Biochemist: A tyrosine flanked by runs of glycine stands out in this site on the minor tail protein. What does a binder need there and nearby?

The target sequence: MTDNTRDVPFKKRDPLYQGIHHNIPWCIYQAPLNGVLNGYARIPHGHTIDVDQLEVHGGITYGGGESSGWIGFDTAHAGDLWDIDELRDRVGVHISEHGYWWHAQELSMRSGASWERTWTVDALKAEVFRLCDQIAAATDAKAGA

The starting binder, a 78-residue minibinder: RRYLISISDFLINGRVLSFRIFFEDGKYVIYLYIYKDPMPPPRYKVPDDVFVLGSADDEEDAEFLAAKLAFAIFELLR

The predicted pose of the binder on its target:
Amino acid sequence: MTDNTRDVPFKKRDPLYQGIHHNIPWCIYQAPLNGVLNGYARIPHGHTIDVDQLEVHGGITYGGGESSGWIGFDTAHAGDLWDIDELRDRVGVHISEHGYWWHAQELSMRSGASWERTWTVDALKAEVFRLCDQIAAATDAKAGA
Amino acid sequence: RRYLISISDFLINGRVLSFRIFFEDGKYVIYLYIYKDPMPPPRYKVPDDVFVLGSADDEEDAEFLAAKLAFAIFELLR
Repeated sequence: MTDNTRDVPFKKRDPLYQGIHHNIPWCIYQAPLNGVLNGYARIPHGHTIDVDQLEVHGGITYGGGESSGWIGFDTAHAGDLWDIDELRDRVGVHISEHGYWWHAQELSMRSGASWERTWTVDALKAEVFRLCDQIAAATDAKAGA
Repeated sequence: RRYLISISDFLINGRVLSFRIFFEDGKYVIYLYIYKDPMPPPRYKVPDDVFVLGSADDEEDAEFLAAKLAFAIFELLR
């Protein structure tokens, strides 16, 4: 069942976490492809932001559909690592569906890749809040003009 | 016009397999970018190979299709 009135980037599934930070709606979803968590925030209605000016992990990689207003970033770049126990404990990951990703994750950890970042839910929330702060600042500056 | 929707990188057998979904020409197209050397990181270079894996009319359907295709590819690479 699709609920077109929900203010979320993906209408067919629920976010794992959601909220409002400095008047910017945000959410976190588990990605179907790899089972890790991605962050999203919504640009206030009636505003546009140059997403290339936003500083977030790996850059903005979700531009949202033409009318959604949601933007987001992922934690599935080469060199990203998740605390597997954190994911299992916090979100109940179905390991069999993502077993190859976890194996690749373990191999990446052992390689010591120079761009590595180890993620937890708290680290992801902090990065989402940092994105929200930038959106708020960009839209407050225009509103204050 | 072409918009990036999703990216997911996997480091497998010394290669990076980057699954990307773009919205283009009214549909969501799933690509696989392959990088034979993980350094420098993929965002600083062009891929060595590009494959079109499929498409869907809906954002979330494309995400799930990409997941199914990725798991099939990983089974072949085991």

Structural biologist: That tyrosine is target Y62, in a site made mostly of loops. Every structure and binding effect here is computed, not measured.

Biochemist: Each step builds on the best design so far. First, binder P41->N with F71->P: good idea or bad idea for binding?

Structural biologist: Neither, really; predicted binding holds about steady. N41 only grazes target G58 and H77, while position 71 trades target H98 for W102. The starting design stays.

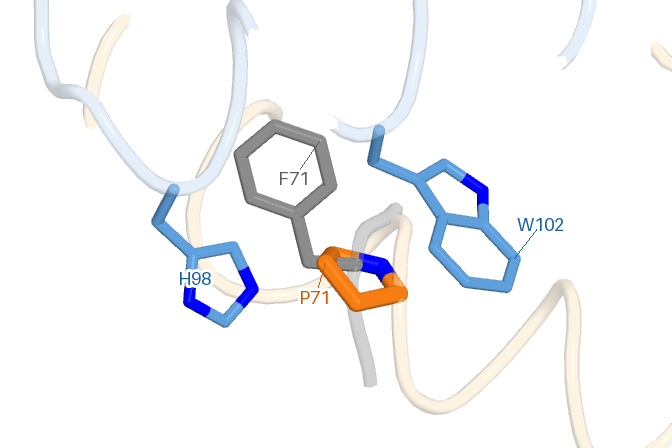
F71->P near target H98 and W102, with the old binder overlaid on the new pose: old side chain gray, new orange, target residues blue. Here and below, any dashes link polar atoms that lie close in one sampled model; the text counts only contacts that most of the models share.

Biochemist: Is Y3->R with I7->Y an upgrade?

Structural biologist: Yes, a large predicted upgrade, and both carry forward. Both lie in the binder's first strand. Y3 hardly reaches target E66, whereas positively charged R3 forms a salt bridge with it. Y7 keeps isoleucine's contact with target T61 and adds a backbone hydrogen bond. The pose also shifts, so neither change gets sole credit.

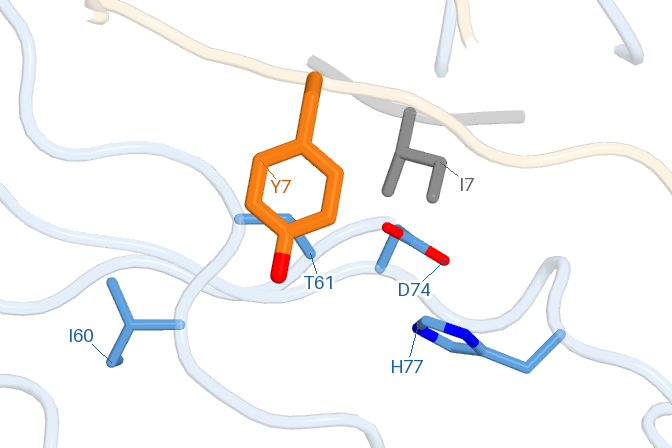
I7->Y beside target I60, T61, D74 and H77.

Biochemist: What happens to binding with E60->R and E63->Q?

Structural biologist: It likely falls sharply, and no reliable pose emerges. Both glutamates, in the binder's helix, form salt bridges with target R13, and E60 also hydrogen-bonds to the backbone of target K11 and K12. Losing two acids and adding a base probably suits this positive loop poorly.

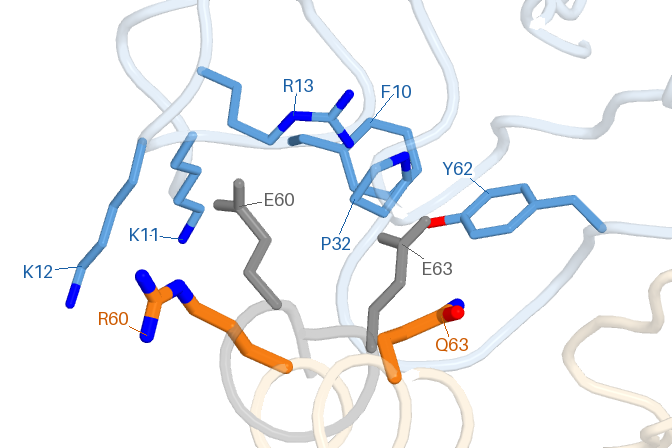
E60->R and E63->Q with target K11, K12, R13 and P32.

Biochemist: E60->W with R78->Q: good idea or bad?

Structural biologist: Bad; predicted binding drops steeply. W60 rests against target F10, R13, Y29 and P32 but loses glutamate's hydrogen bonds and salt bridge. At the binder's tip, Q78 gives up target W101. Added bulk seems a poor substitute for those polar contacts.

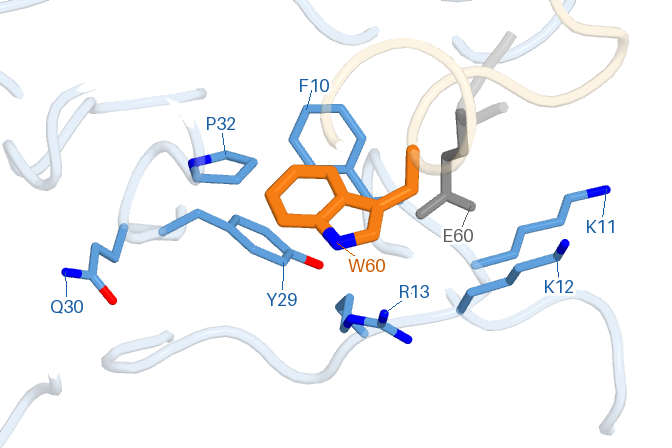
E60->W among target F10, R13, Y29 and P32.

Biochemist: Does Y44->K with E59->L improve on the best design so far?

Structural biologist: No, it's a large predicted downgrade. Binder loop residue 44 loses its hydrogen bond to target D52. L59 still touches target Y62, but leucine's side chain cannot hydrogen-bond as glutamate does. The pose shifts, and either loss could matter.

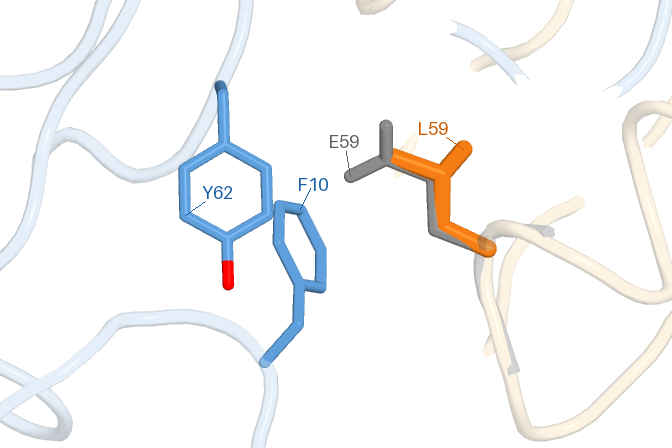
E59->L near target F10 and Y62, with the old binder overlaid on the new pose.

Biochemist: Where does binding go with R3->K and R78->F?

Structural biologist: It likely stays put, so neither is kept. K3 lies against target G64 instead of pairing with E66, and F78 keeps arginine's contact with target W101. That salt bridge may be dispensable.

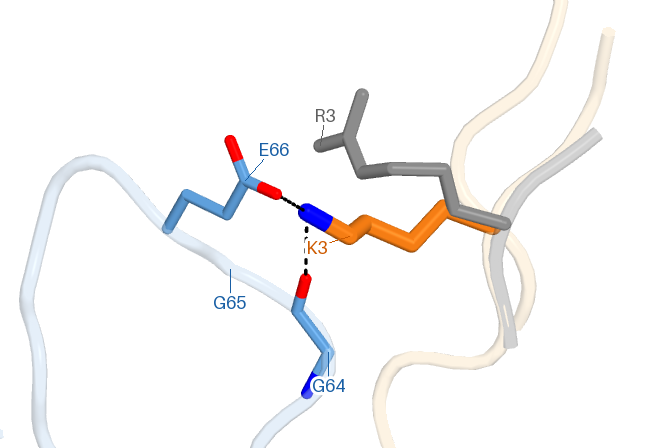
R3->K beside target G64, G65 and E66.

Biochemist: Is E60->W with F74->M a good idea?

Structural biologist: No; predicted binding plunges, and the pose is too uncertain to read. The pair removes E60's polar network and a helix ring that touches target L33, H98 and W101. Position 60 is again suspect, though it never changes alone.

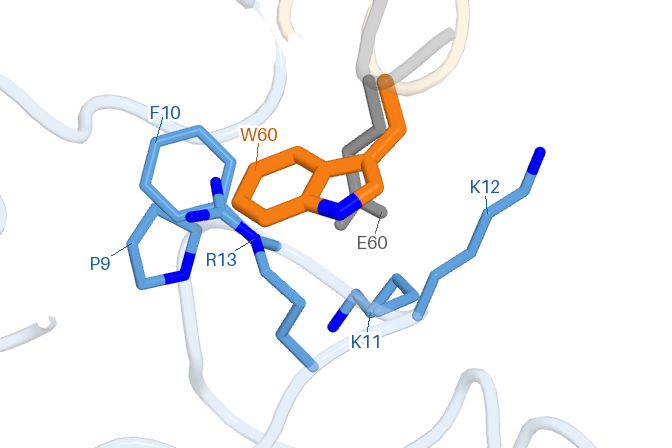
E60->W near target F10, K11, K12 and R13, with the variant overlaid on the earlier design's pose.

Biochemist: Is I5->R an upgrade?

Structural biologist: Yes, a predicted upgrade, and it carries forward. I5 makes a backbone hydrogen bond with target G63. R5 instead lies against target Y62 and hydrogen-bonds to it, while binder L4 takes over G63 in a shifted pose. Arginine's long chain and polar tip plausibly suit both the tyrosine's ring and its hydroxyl.

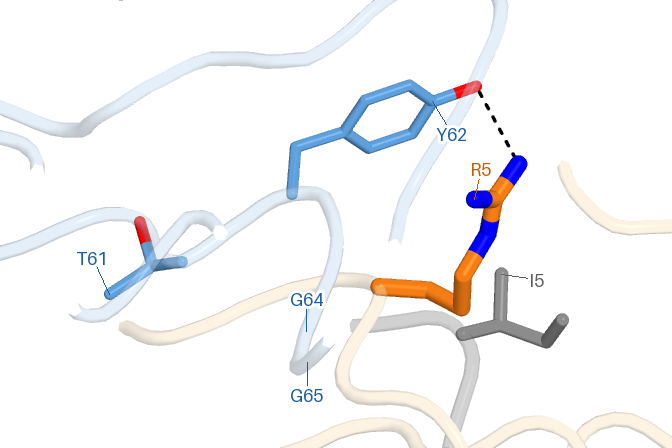
I5->R beside target T61, Y62 and G64.

Biochemist: What happens with L11->M and R78->I?

Structural biologist: Binding likely goes down. In the first strand, L11 touches target E106 and M109, whereas M11 finds no stable partner. I78 retains target W101. The pose shifts and binder R5 loses its packing against Y62, so the cost may be partly indirect.

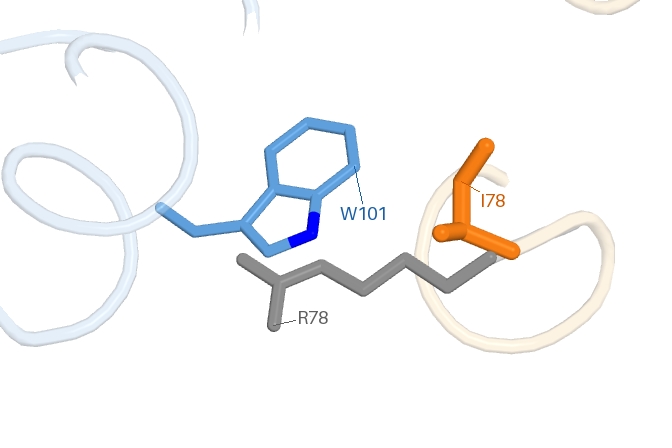
R78->I near target W101, with the old binder overlaid on the new pose.

Biochemist: Y7->R with R43->Q: good or bad for binding?

Structural biologist: Bad; predicted binding drops a long way, with no dependable pose. Y7 nestles against target T61, D74 and H77, while R43 reaches from a binder loop to hydrogen-bond with the backbone of target G58 and I60. Replacing both may remove two anchors at once.

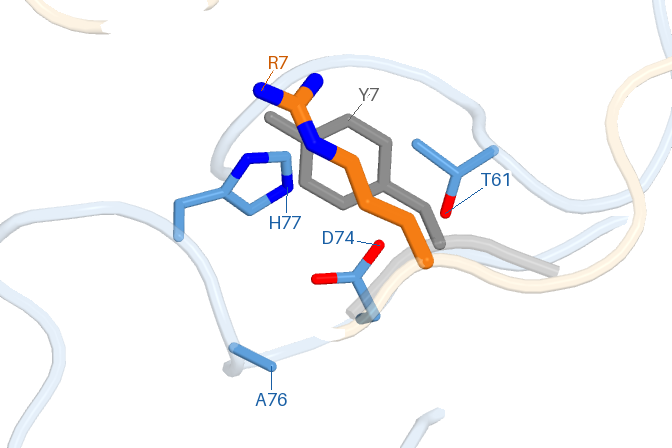
Y7->R with target T61, D74, A76 and H77.

Biochemist: Is D9->F with F74->R an improvement?

Structural biologist: No, a large predicted downgrade. D9, in the first strand, hydrogen-bonds to the backbone of target A76 and A78 and touches H77. F9 contacts target W102 instead as the pose shifts. R74 keeps target W101 but loses H98.

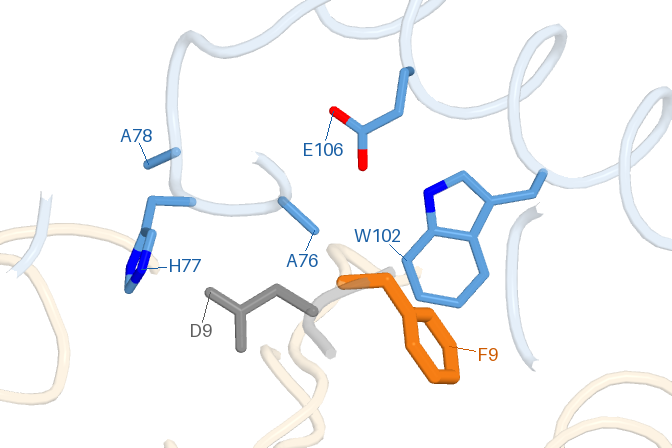
D9->F with target A76, H77, A78 and W102.

Biochemist: And what does D9->F do alone?

Structural biologist: Binding likely falls sharply, so this change is enough by itself. F9 meets target L33 and W102, the pose moves, and binder L4 and Y7 leave target T61. The small polar aspartate probably holds the strand against the target's backbone in a way a bulky ring cannot.

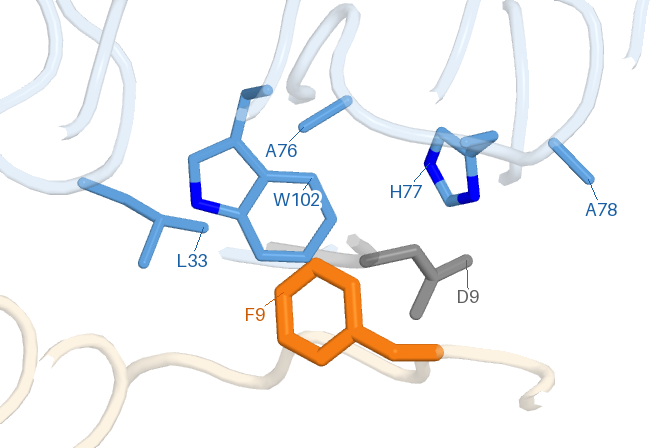
D9->F with target L33, A76, H77, A78 and W102.

Biochemist: P38->V with F71->K: good idea or bad?

Structural biologist: Good; predicted affinity rises, and both carry forward. Binder loop residue P38 only brushes target A78, whereas V38 sets a branched hydrophobic side chain against target W115. K71 keeps phenylalanine's packing with target H98 but loses a backbone hydrogen bond. Valine may supply the gain, though neither change is isolated.

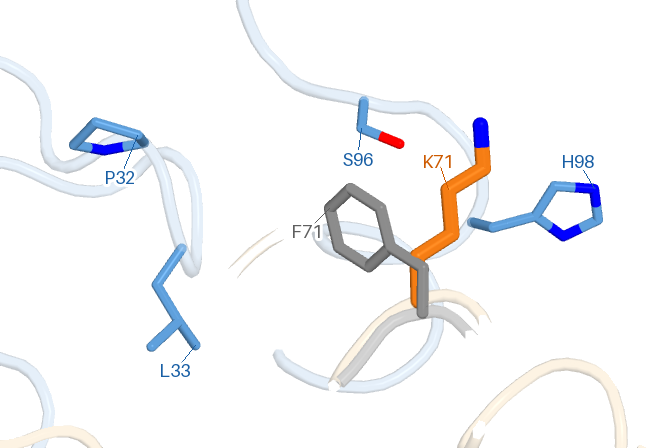
F71->K near target P32, L33, S96 and H98.

Biochemist: Does Y7->R with F74->I beat the best design so far?

Structural biologist: No, it's a large predicted downgrade. R7 keeps tyrosine's three target partners, even adding a salt bridge to D74 and a hydrogen bond to H77, so its contacts don't explain the drop. I74 loses phenylalanine's contact with target W102, which may contribute.

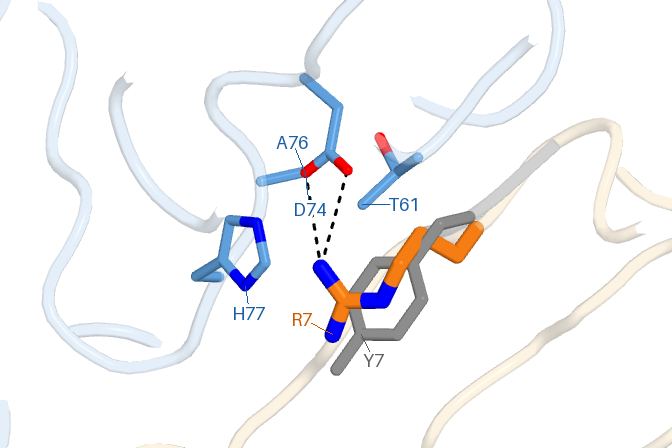
Y7->R beside target T61, D74, A76 and H77.

Biochemist: What becomes of binding with L11->N and R43->S?

Structural biologist: It likely drops a lot. Polar N11 trades leucine's contacts with target A78 and R110 for S108, and the pose shifts. S43 loses the hydrogen bonds to target G58 and I60, probably because serine is too short to reach.

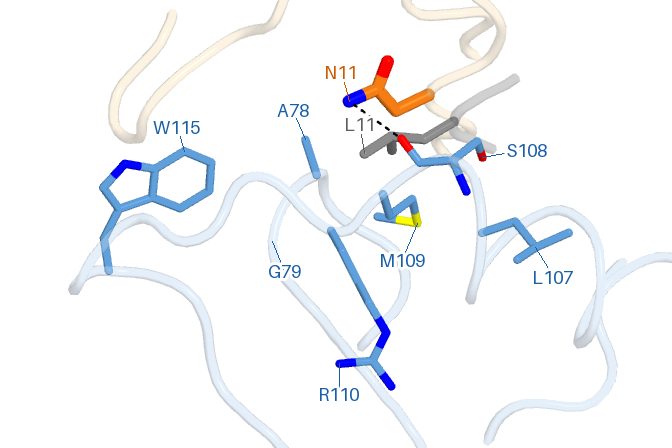
L11->N with target A78, S108 and R110.

Biochemist: Binder F10->W with D61->Q: good idea or bad?

Structural biologist: Bad; predicted binding falls steeply. Binder F10 sits against target L33 and N34, but the larger W10 meets target W102 in a shifted pose. Neutral Q61 loses aspartate's salt bridge from the helix to target K12. Size, charge or both could be responsible.

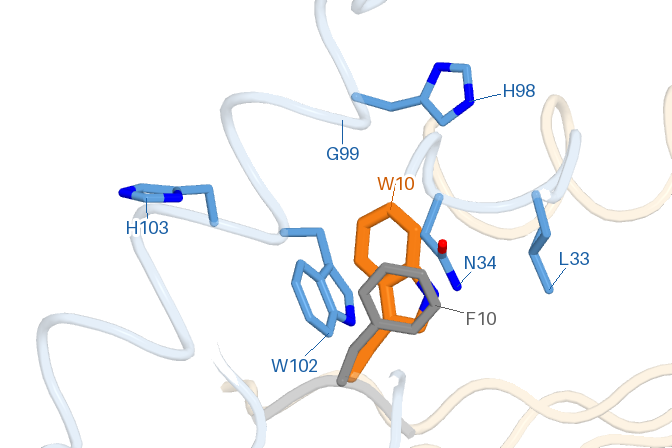
Binder F10->W with target L33, N34, H98 and W102.

Biochemist: Which design comes out best overall?

Structural biologist: The one carrying Y3->R, I5->R, I7->Y, P38->V and F71->K. It has a confidently modelled interface and far better predicted binding than the start.

Its sequence: RRRLRSYSDFLINGRVLSFRIFFEDGKYVIYLYIYKDVMPPPRYKVPDDVFVLGSADDEEDAEFLAAKLAKAIFELLR

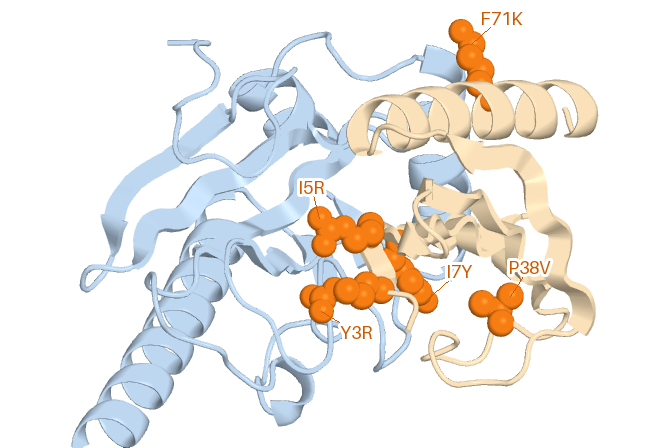
The final complex, target pale blue and binder pale orange, with side chains that differ from the start as orange spheres.

Biochemist: So what does this target want from a binder?

Structural biologist: The predictions favor a first strand fitted closely to the target's loops: arginine at 5 for Y62, tyrosine at 7 against T61, D74 and H77, and aspartate at 9 for the A76 and A78 backbone. Hydrophobic binder F10 and L11 cover target L33 and A78, respectively.

On the helix, they favor acids: E59 for target Y62, and E60 and D61 for the basic stretch from target K11 to R13. Binder R43 reaches the target's backbone, while binder V38 and F74 meet target W115 and W102. Positions 3, 71 and 78 appear more tolerant.

The clearest thing to avoid is phenylalanine at 9. Paired changes also argue against removing those acids, shortening R43, enlarging binder F10, or replacing Y7, L11 or F74, even when the newcomer makes extra contacts.